Swapping antibody side chains against an Actinokineospora protein

The target is a nuclear transport factor 2 family protein from Actinokineospora, or possibly one domain of it: MKWRSWREAGVVVALVGAAVARSSGAEAVPALSSTEVATWVSDHLRARADVGTGAEPGTAAARLPGSMTGGFAARTATALTVLDAADERYRAHPLAGHDAADLDITVERITVSGTSAHAVVAERTTLHFTAAGEQNPGVPEAEGYSLVHDFELVVVDGRWLLADSRPRLAPSGGPPPLTQADHRGGR

The starting antibody Fv, with heavy (HC) and light (LC) chains each numbered sequentially: VH: EVQLVESGGALVQPGRSLRLSCAASGFTISSKSMHWVRQAPGKGLEWVSGINRSGGSTGYADSVKGRFTISRDNAKNSLYLQVNSLRAEDTALYYCVKVGVRFFGYPSNKSDEEYWGQGTLVTVSS VL: DIVMTQFPLSLPVTPGEPASISCRSSQSLLNFNGRTYLDWYLQKPGQSPQLLIYLVSNRASGVPDRFSGSGSGTDFTLKISRVEAEDVGVYYCMQSHGRRTFGQGTRLEIK

Modelled complex:
Amino acid sequence: MKWRSWREAGVVVALVGAAVARSSGAEAVPALSSTEVATWVSDHLRARADVGTGAEPGTAAARLPGSMTGGFAARTATALTVLDAADERYRAHPLAGHDAADLDITVERITVSGTSAHAVVAERTTLHFTAAGEQNPGVPEAEGYSLVHDFELVVVDGRWLLADSRPRLAPSGGPPPLTQADHRGGR
Amino acid sequence: EVQLVESGGALVQPGRSLRLSCAASGFTISSKSMHWVRQAPGKGLEWVSGINRSGGSTGYADSVKGRFTISRDNAKNSLYLQVNSLRAEDTALYYCVKVGVRFFGYPSNKSDEEYWGQGTLVTVSS
Amino acid sequence: DIVMTQFPLSLPVTPGEPASISCRSSQSLLNFNGRTYLDWYLQKPGQSPQLLIYLVSNRASGVPDRFSGSGSGTDFTLKISRVEAEDVGVYYCMQSHGRRTFGQGTRLEIK
Repeated sequence: MKWRSWREAGVVVALVGAAVARSSGAEAVPALSSTEVATWVSDHLRARADVGTGAEPGTAAARLPGSMTGGFAARTATALTVLDAADERYRAHPLAGHDAADLDITVERITVSGTSAHAVVAERTTLHFTAAGEQNPGVPEAEGYSLVHDFELVVVDGRWLLADSRPRLAPSGGPPPLTQADHRGGR
Repeated sequence: EVQLVESGGALVQPGRSLRLSCAASGFTISSKSMHWVRQAPGKGLEWVSGINRSGGSTGYADSVKGRFTISRDNAKNSLYLQVNSLRAEDTALYYCVKVGVRFFGYPSNKSDEEYWGQGTLVTVSS
Repeated sequence: DIVMTQFPLSLPVTPGEPASISCRSSQSLLNFNGRTYLDWYLQKPGQSPQLLIYLVSNRASGVPDRFSGSGSGTDFTLKISRVEAEDVGVYYCMQSHGRRTFGQGTRLEIK
């Protein structure tokens, strides 16, 4: 039970402390910090960004963090399976595949409303492609994308969990690499 | 502020060698692919050589292969081009280039942008 | 190597008028990943080259929207909707689908 001791907080005094010795309000909602959100979102997005970096095919879903609702985890795992399959075909090409992903996450805004929260998160990801064939330094070695995500969070059993995400379409330019499984704008 | 400063260009006779240097500042070259591009006086641009971020993969234009060697010293934040057996057609301004990351989406980070030095002049004359 | 052919090689333009530069590659620049590795550079008088357009149609940072790129496969075009005096210089197309090669350059001059 939560009781964060209202004596500690309420001082104590001004509060109708005696009347609140019993719980009479809504359940305590856990604190939600931008640092925690950044960590959970980074772990979530890293599973996607790591597709094709040398991990065995089909393992991306097994690396999902536990800070997700069951429904969101299931949808994410399905999307990663599709992406793994697409990446396998992509890696078969001499100039395709990547051996590293640099992920830079910024939580731009968190809005909490009761037991729900919404986070606006900027992702900047650099993919380092494995060069193929002779004379490879003349071809691109890295490519990148920037996305803004709307993440939804909910409290489940006293803990904040990621419940959904929706990437915003880029203002211009082509689709991001390796995002085909989630959502793709036109081609 | 990102800067690339080339040096080592000189006037030399055919058959001689030079070592061109490029000192980088404002970024660490260890995470970047680096290239040499040359421009003969009054002429267009010609890619000469490139090296990936680890130094494990190098490439050369056919016109210089076997005579030129690209290298990097990440500890000194520097790129080099050893230019051997120089010929008259190697006369050019040699640029050091940091290739940028091509980004889709929101505006790119300055550290991912492409930069060219001012060049160092190699003149091969008998 | 992939040969890049530009035309025209010399382009005198009246200020305020549009300009168009063509670039053709000896083979398709479309990569399996869906990218087309064609960039445009501008070398202003007395300066080092600067990236203008990347991946066919994406403007580099700070490039005015009067510049646009288009094309696919082997045929590419750079357009300037209204030429200004500061646009004078030599324009190069460059491919990085294989080892980097440049077109011959198009010298844009004000009439």

All structures and binding effects described here were computed, not observed in experiments.

The first mutant, HC N109→F/LC F32→P, ranked about level with the starting design. HC F109 gave up the asparagine's contact with target R124, and LC P32 kept target H93 but no longer reached R89 or Y90. The antibody also shifted, and HC Y106 gained a backbone hydrogen bond to target S146, which may have offset the losses. The starting design remained the current lead.

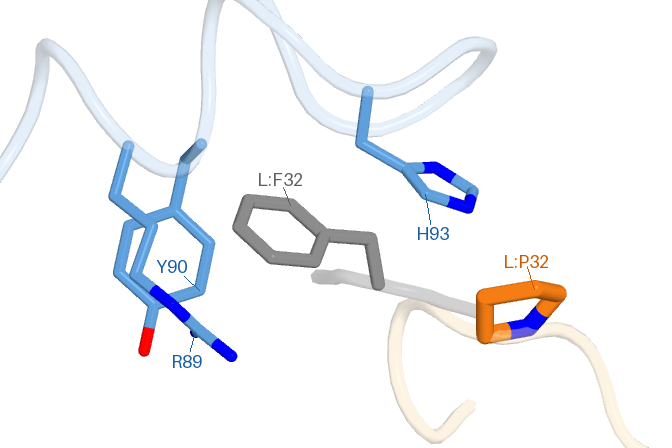
LC F32→P beside target R89, Y90 and H93, with the old side chain gray, the new one orange and target residues blue. In every panel, a dashed line is a polar contact in that particular model; the discussion ignores those that don't recur across predictions.

HC Y106→F/LC R35→Y underperformed the current lead in silico. HC Y106 had rested against target S146 and V148, while LC R35 had formed a salt bridge with target E143. The mutant could not be placed reliably on the target, so its contacts are unknown. Losing the charge pair is a plausible cause.

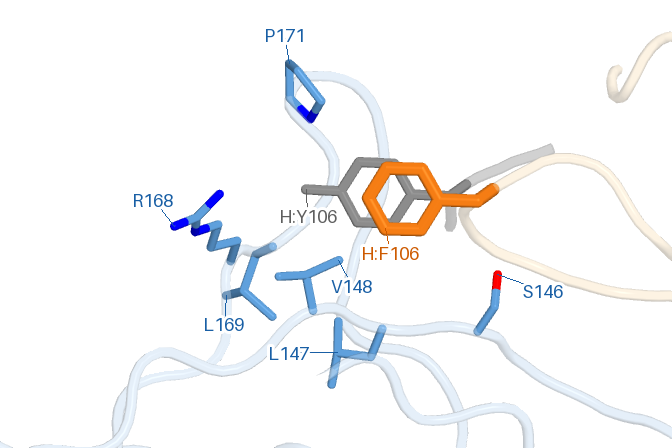
HC Y106→F with target S146, V148 and R168.

LC R35→I/LC S96→A scored below the current lead. The isoleucine lay against target P177 but had no charge to offer E143, and LC A96 lost the serine's contact with target P140. Either swap could have been responsible.

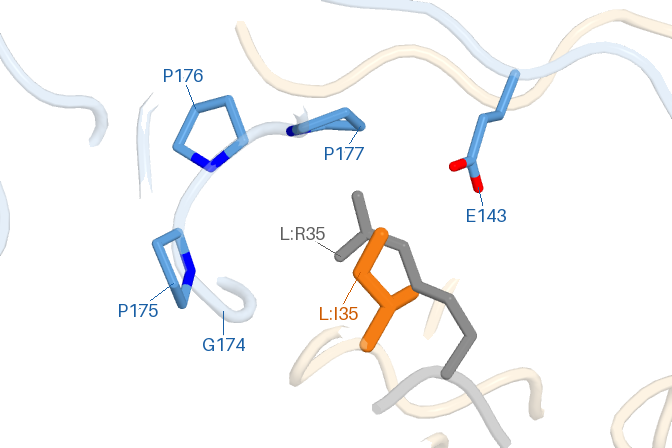
LC R35→I with target E143 and P177.

On its own, HC V101→Q ranked lower. The valine, in the third heavy-chain binding loop (CDR-H3), had nestled against target T126, A142 and E143. No dependable binding geometry emerged for the mutant, but a longer, polar side chain may fit poorly where a compact, nonpolar one met these strands.

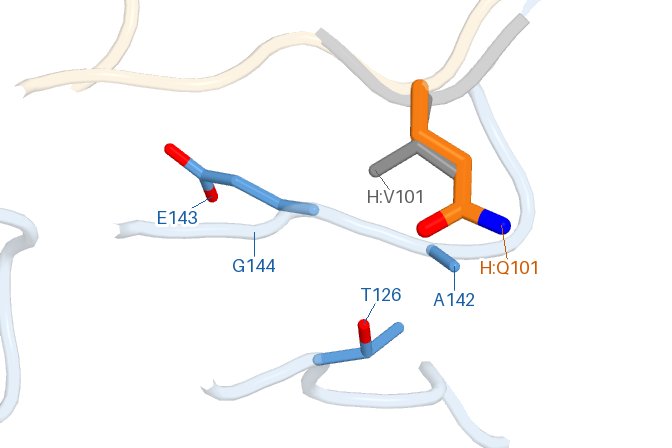
HC V101→Q with target T126, A142 and E143.

Next came HC G59→Y/LC R35→M, which also underperformed in silico. HC G59 had only grazed target P137, and the mutant's placement was too uncertain to show where a tyrosine would go. Methionine is long and flexible like arginine, but it cannot form the salt bridge to target E143.

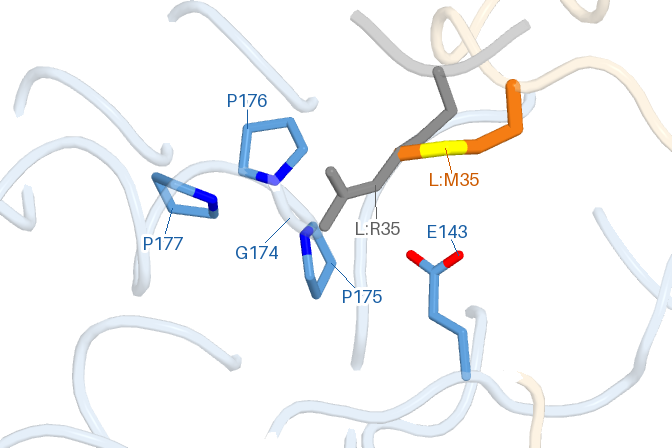
LC R35→M with target E143 and the G174–P177 loop.

HC G105→I/LC R100→S scored below the current lead. LC R100 had lain against target G138 and hydrogen-bonded to the backbone of P137 and G138, whereas serine merely brushed V139. HC 105 stayed marginal, but its neighbor F104 lost a backbone hydrogen bond to target S146. New contacts elsewhere, including a salt bridge from HC R53 to target E141, apparently did not compensate.

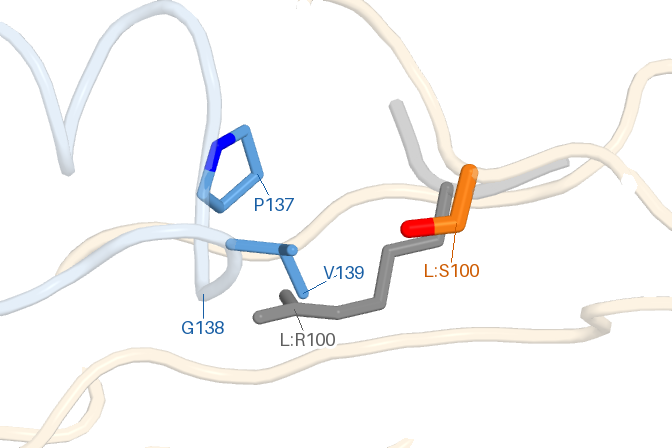
LC R100→S with target P137, G138 and V139.

HC S57→G/LC Y37→W outperformed the current lead in silico. The tryptophan kept the tyrosine's contact with target P140 and also reached F129, a natural use of a broader ring on a nonpolar patch. HC G57 came lightly against target E134 and P137, where serine had made no lasting contact, and LC N31 gained a hydrogen bond to the backbone of target L95. The tryptophan is the more obvious explanation, though neither swap was tested alone. Both were carried forward in the new lead.

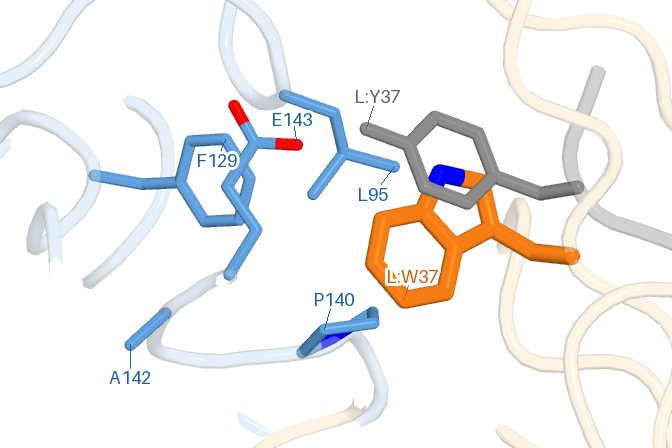
LC Y37→W with target L95, F129 and P140.

With HC P107→Q/LC R100→Y, the ranking was essentially unchanged and the lead stayed. The tyrosine lost the arginine's hydrogen bonds but lay along target G138 and V139, while HC Q107 only skimmed target R124 and S146. Given the earlier serine result, covering this target loop with a large side chain may matter more than hydrogen-bonding to it.

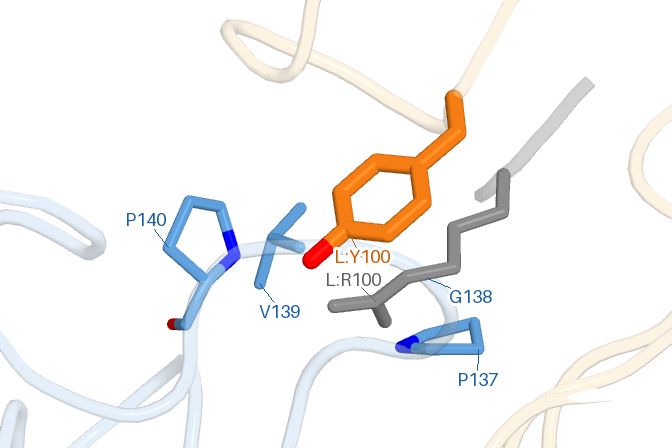
LC R100→Y with the target loop P137–P140.

HC R53→K/HC G105→A scored on a par with the current lead and was not kept. HC R53 had been making a salt bridge to target D99 and a hydrogen bond to H128; lysine retained only a faint touch on H128. Alanine at HC 105 remained as peripheral as glycine, and LC N33 regained contact with target Y90. The contacts do not fully explain why so little changed.

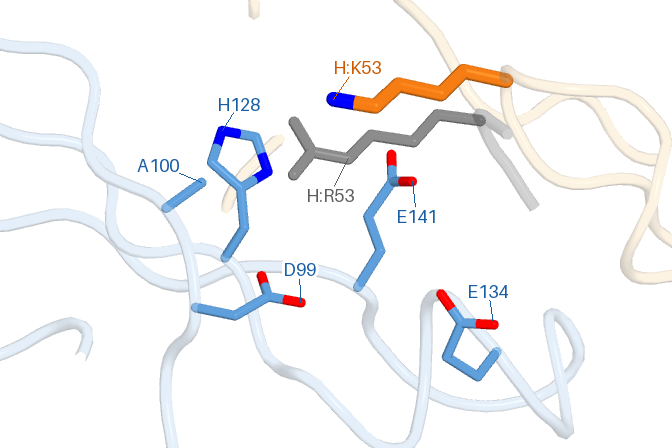
HC R53→K with target D99 and H128.

LC N33→R/LC S96→G ranked far lower. The arginine reached target Y90 and hydrogen-bonded to H98, but the asparagine's bond to the backbone of target L95 disappeared, as did the one from nearby LC N31. Glycine at LC 96 also loosened the contact with target P140. A longer side chain may have disturbed the fit against the L95 loop, although the glycine could share the blame.

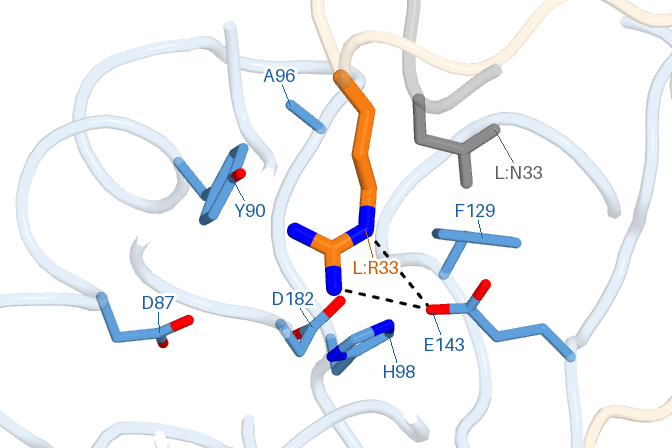
LC N33→R with target Y90, A96 and H98.

The single swap HC D112→W scored above the current lead. The aspartate had paired with target R124 in the starting design but by now had no stable partner. Tryptophan itself only brushed target T126. The clearer gains came elsewhere in CDR-H3: HC F104 met target P176, and HC Y106 gained contact with target V148 and a backbone hydrogen bond to S146. The bulky ring may have helped seat the loop, and this mutant became the lead.

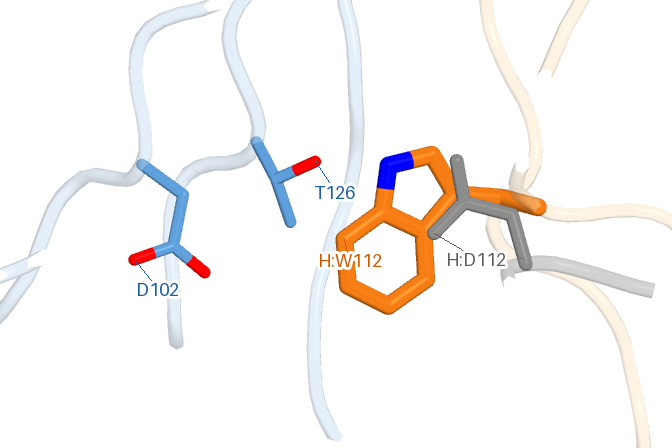
HC D112→W with target D102 and T126.

LC R35→S, made alone, underperformed in silico. Serine made no sustained contact with the target, so the salt bridge to E143 went unreplaced, and LC N31 let go of target L95. With no second swap involved, the drop can be traced to replacing this arginine.

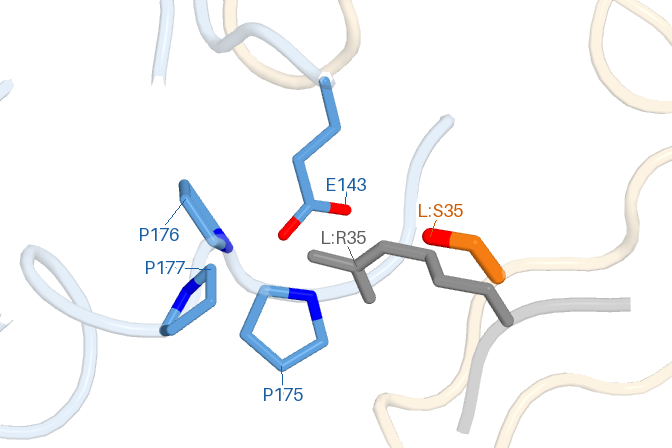
LC R35→S with target E143 and P175–P177.

LC R35→Y, this time by itself, scored far below the current lead. The ring did touch target E143 and P177, but the salt bridge was gone and LC N31 again lost target L95. Since small, aliphatic and aromatic replacements had all appeared in lower-ranked mutants, the position probably needs a positive charge with enough reach to meet the glutamate.

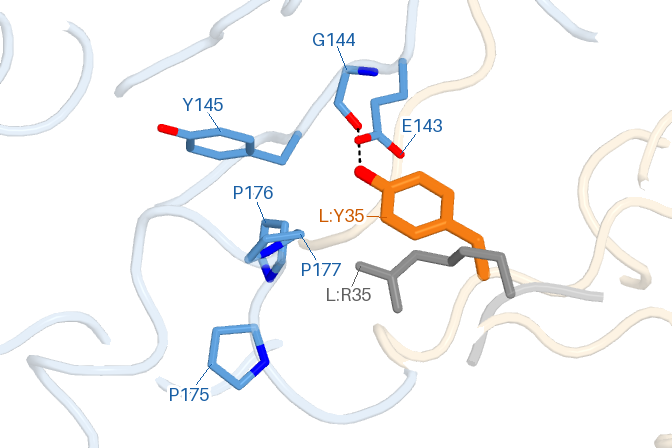
LC R35→Y with target E143 and P177.

HC Y106→E/HC E113→F ranked higher than the current lead. The tyrosine had made broad contact with target S146, V148 and R168–P171, whereas glutamate only grazed S146. HC 113 had no steady target contact before or after. Meanwhile HC P107 and N109 settled against target R124, and P107 gained a backbone hydrogen bond to S146, though HC V101 and F103 lost some packing. A rearranged CDR-H3 may have been the benefit, but the contacts give no clear explanation. Both swaps went into the new lead.

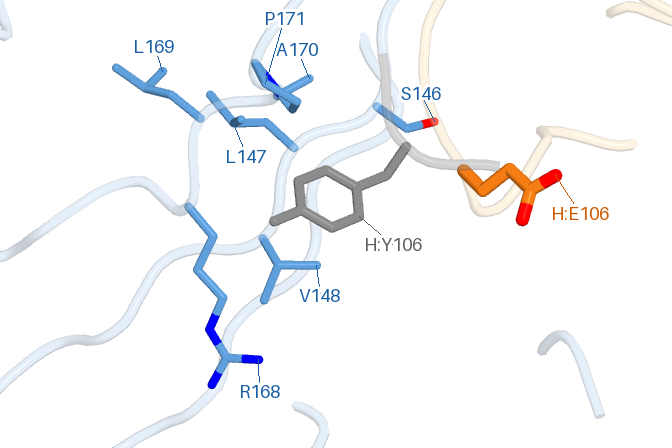
HC Y106→E with target S146, V148 and R168–P171.

HC R102→I/LC N31→R underperformed by a wide margin in silico. Both positions kept their contacts, HC 102 pairing with the backbone of target G144 and LC 31 bonding to that of target L95. However, HC P107 and N109 left target R124, and the P107 bond to S146 broke. The damage may have been indirect, through the shape of CDR-H3.

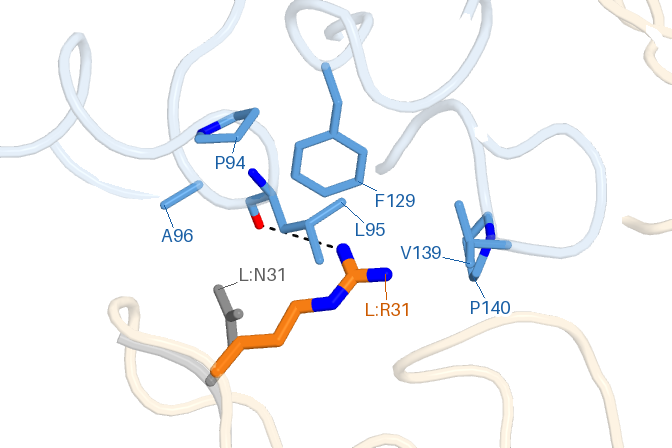
LC N31→R with target P94, L95 and A96.

HC S33→H/HC R53→Q ranked far below the current lead. Histidine kept a backbone hydrogen bond to target E141 but lost the serine's side-chain bond. Glutamine lost everything HC R53 had been doing, including salt bridges to target D102 and E134 and the hydrogen bond to H128. Lysine had been tolerated earlier, so positive charge may matter on this acidic patch, but the histidine could equally have caused the drop.

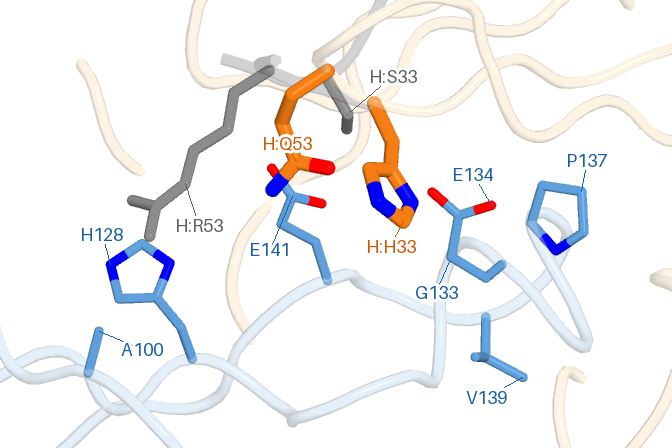
HC S33→H/HC R53→Q with target H128, E134 and E141.

HC S33→R/HC I51→L scored far lower. The arginine formed a salt bridge with target E141, but the serine's backbone hydrogen bond to that residue was lost, and LC R100 slipped from target P137 and V139. HC L51 gave up only a slight touch on P137. Both larger residues tried at HC 33 came with large drops, suggesting a tight site, though neither was tested alone.

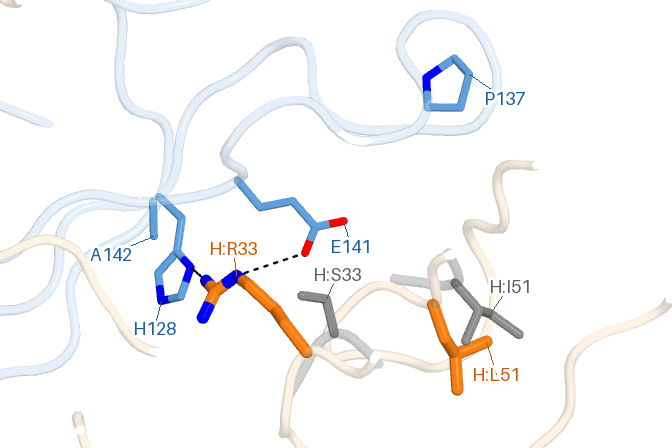
HC S33→R/HC I51→L with target H128, P137 and E141.

The best design overall carried HC S57→G/HC Y106→E/HC D112→W/HC E113→F/LC Y37→W. It ranked far higher than the starting design, and its interface was predicted with confidence.

Final sequence: VH: EVQLVESGGALVQPGRSLRLSCAASGFTISSKSMHWVRQAPGKGLEWVSGINRSGGGTGYADSVKGRFTISRDNAKNSLYLQVNSLRAEDTALYYCVKVGVRFFGEPSNKSWFEYWGQGTLVTVSS VL: DIVMTQFPLSLPVTPGEPASISCRSSQSLLNFNGRTWLDWYLQKPGQSPQLLIYLVSNRASGVPDRFSGSGSGTDFTLKISRVEAEDVGVYYCMQSHGRRTFGQGTRLEIK

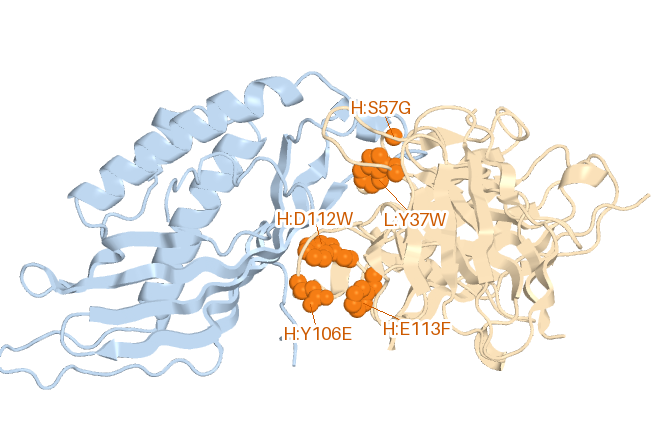
The final complex, with the target pale blue, the antibody pale orange and side chains that differ from the start as orange spheres.

For this target, the predictions favor a CDR-H3 that lies along the strands, with HC R102 and F104 pairing with the backbone of target G144, and HC F104 and P107 bonding to S146. They favor a compact valine over glutamine at HC 101, and tryptophan at HC 112, which in the final model lay against target R124, T125, G144 and Y145 and hydrogen-bonded to T126. A large ring at HC 106 appeared dispensable.

The clearest side-chain preference is for arginine at LC 35, opposite target E143. Evidence from paired swaps more tentatively favors tryptophan at LC 37 over target F129 and P140, a positive residue at HC 53 near target D102, H128 and E134, and a large side chain at LC 100 along target G138 and V139. Small polar residues seem to suit the close approaches: serine at HC 33 for target E141, serine at LC 96 for P140, and asparagines at LC 31 and 33 for the L95 backbone.

The predictions argue against removing the charge at LC 35, trimming LC 96, or putting long side chains at HC 33, LC 31 and LC 33, even where they offer a new salt bridge or hydrogen bond.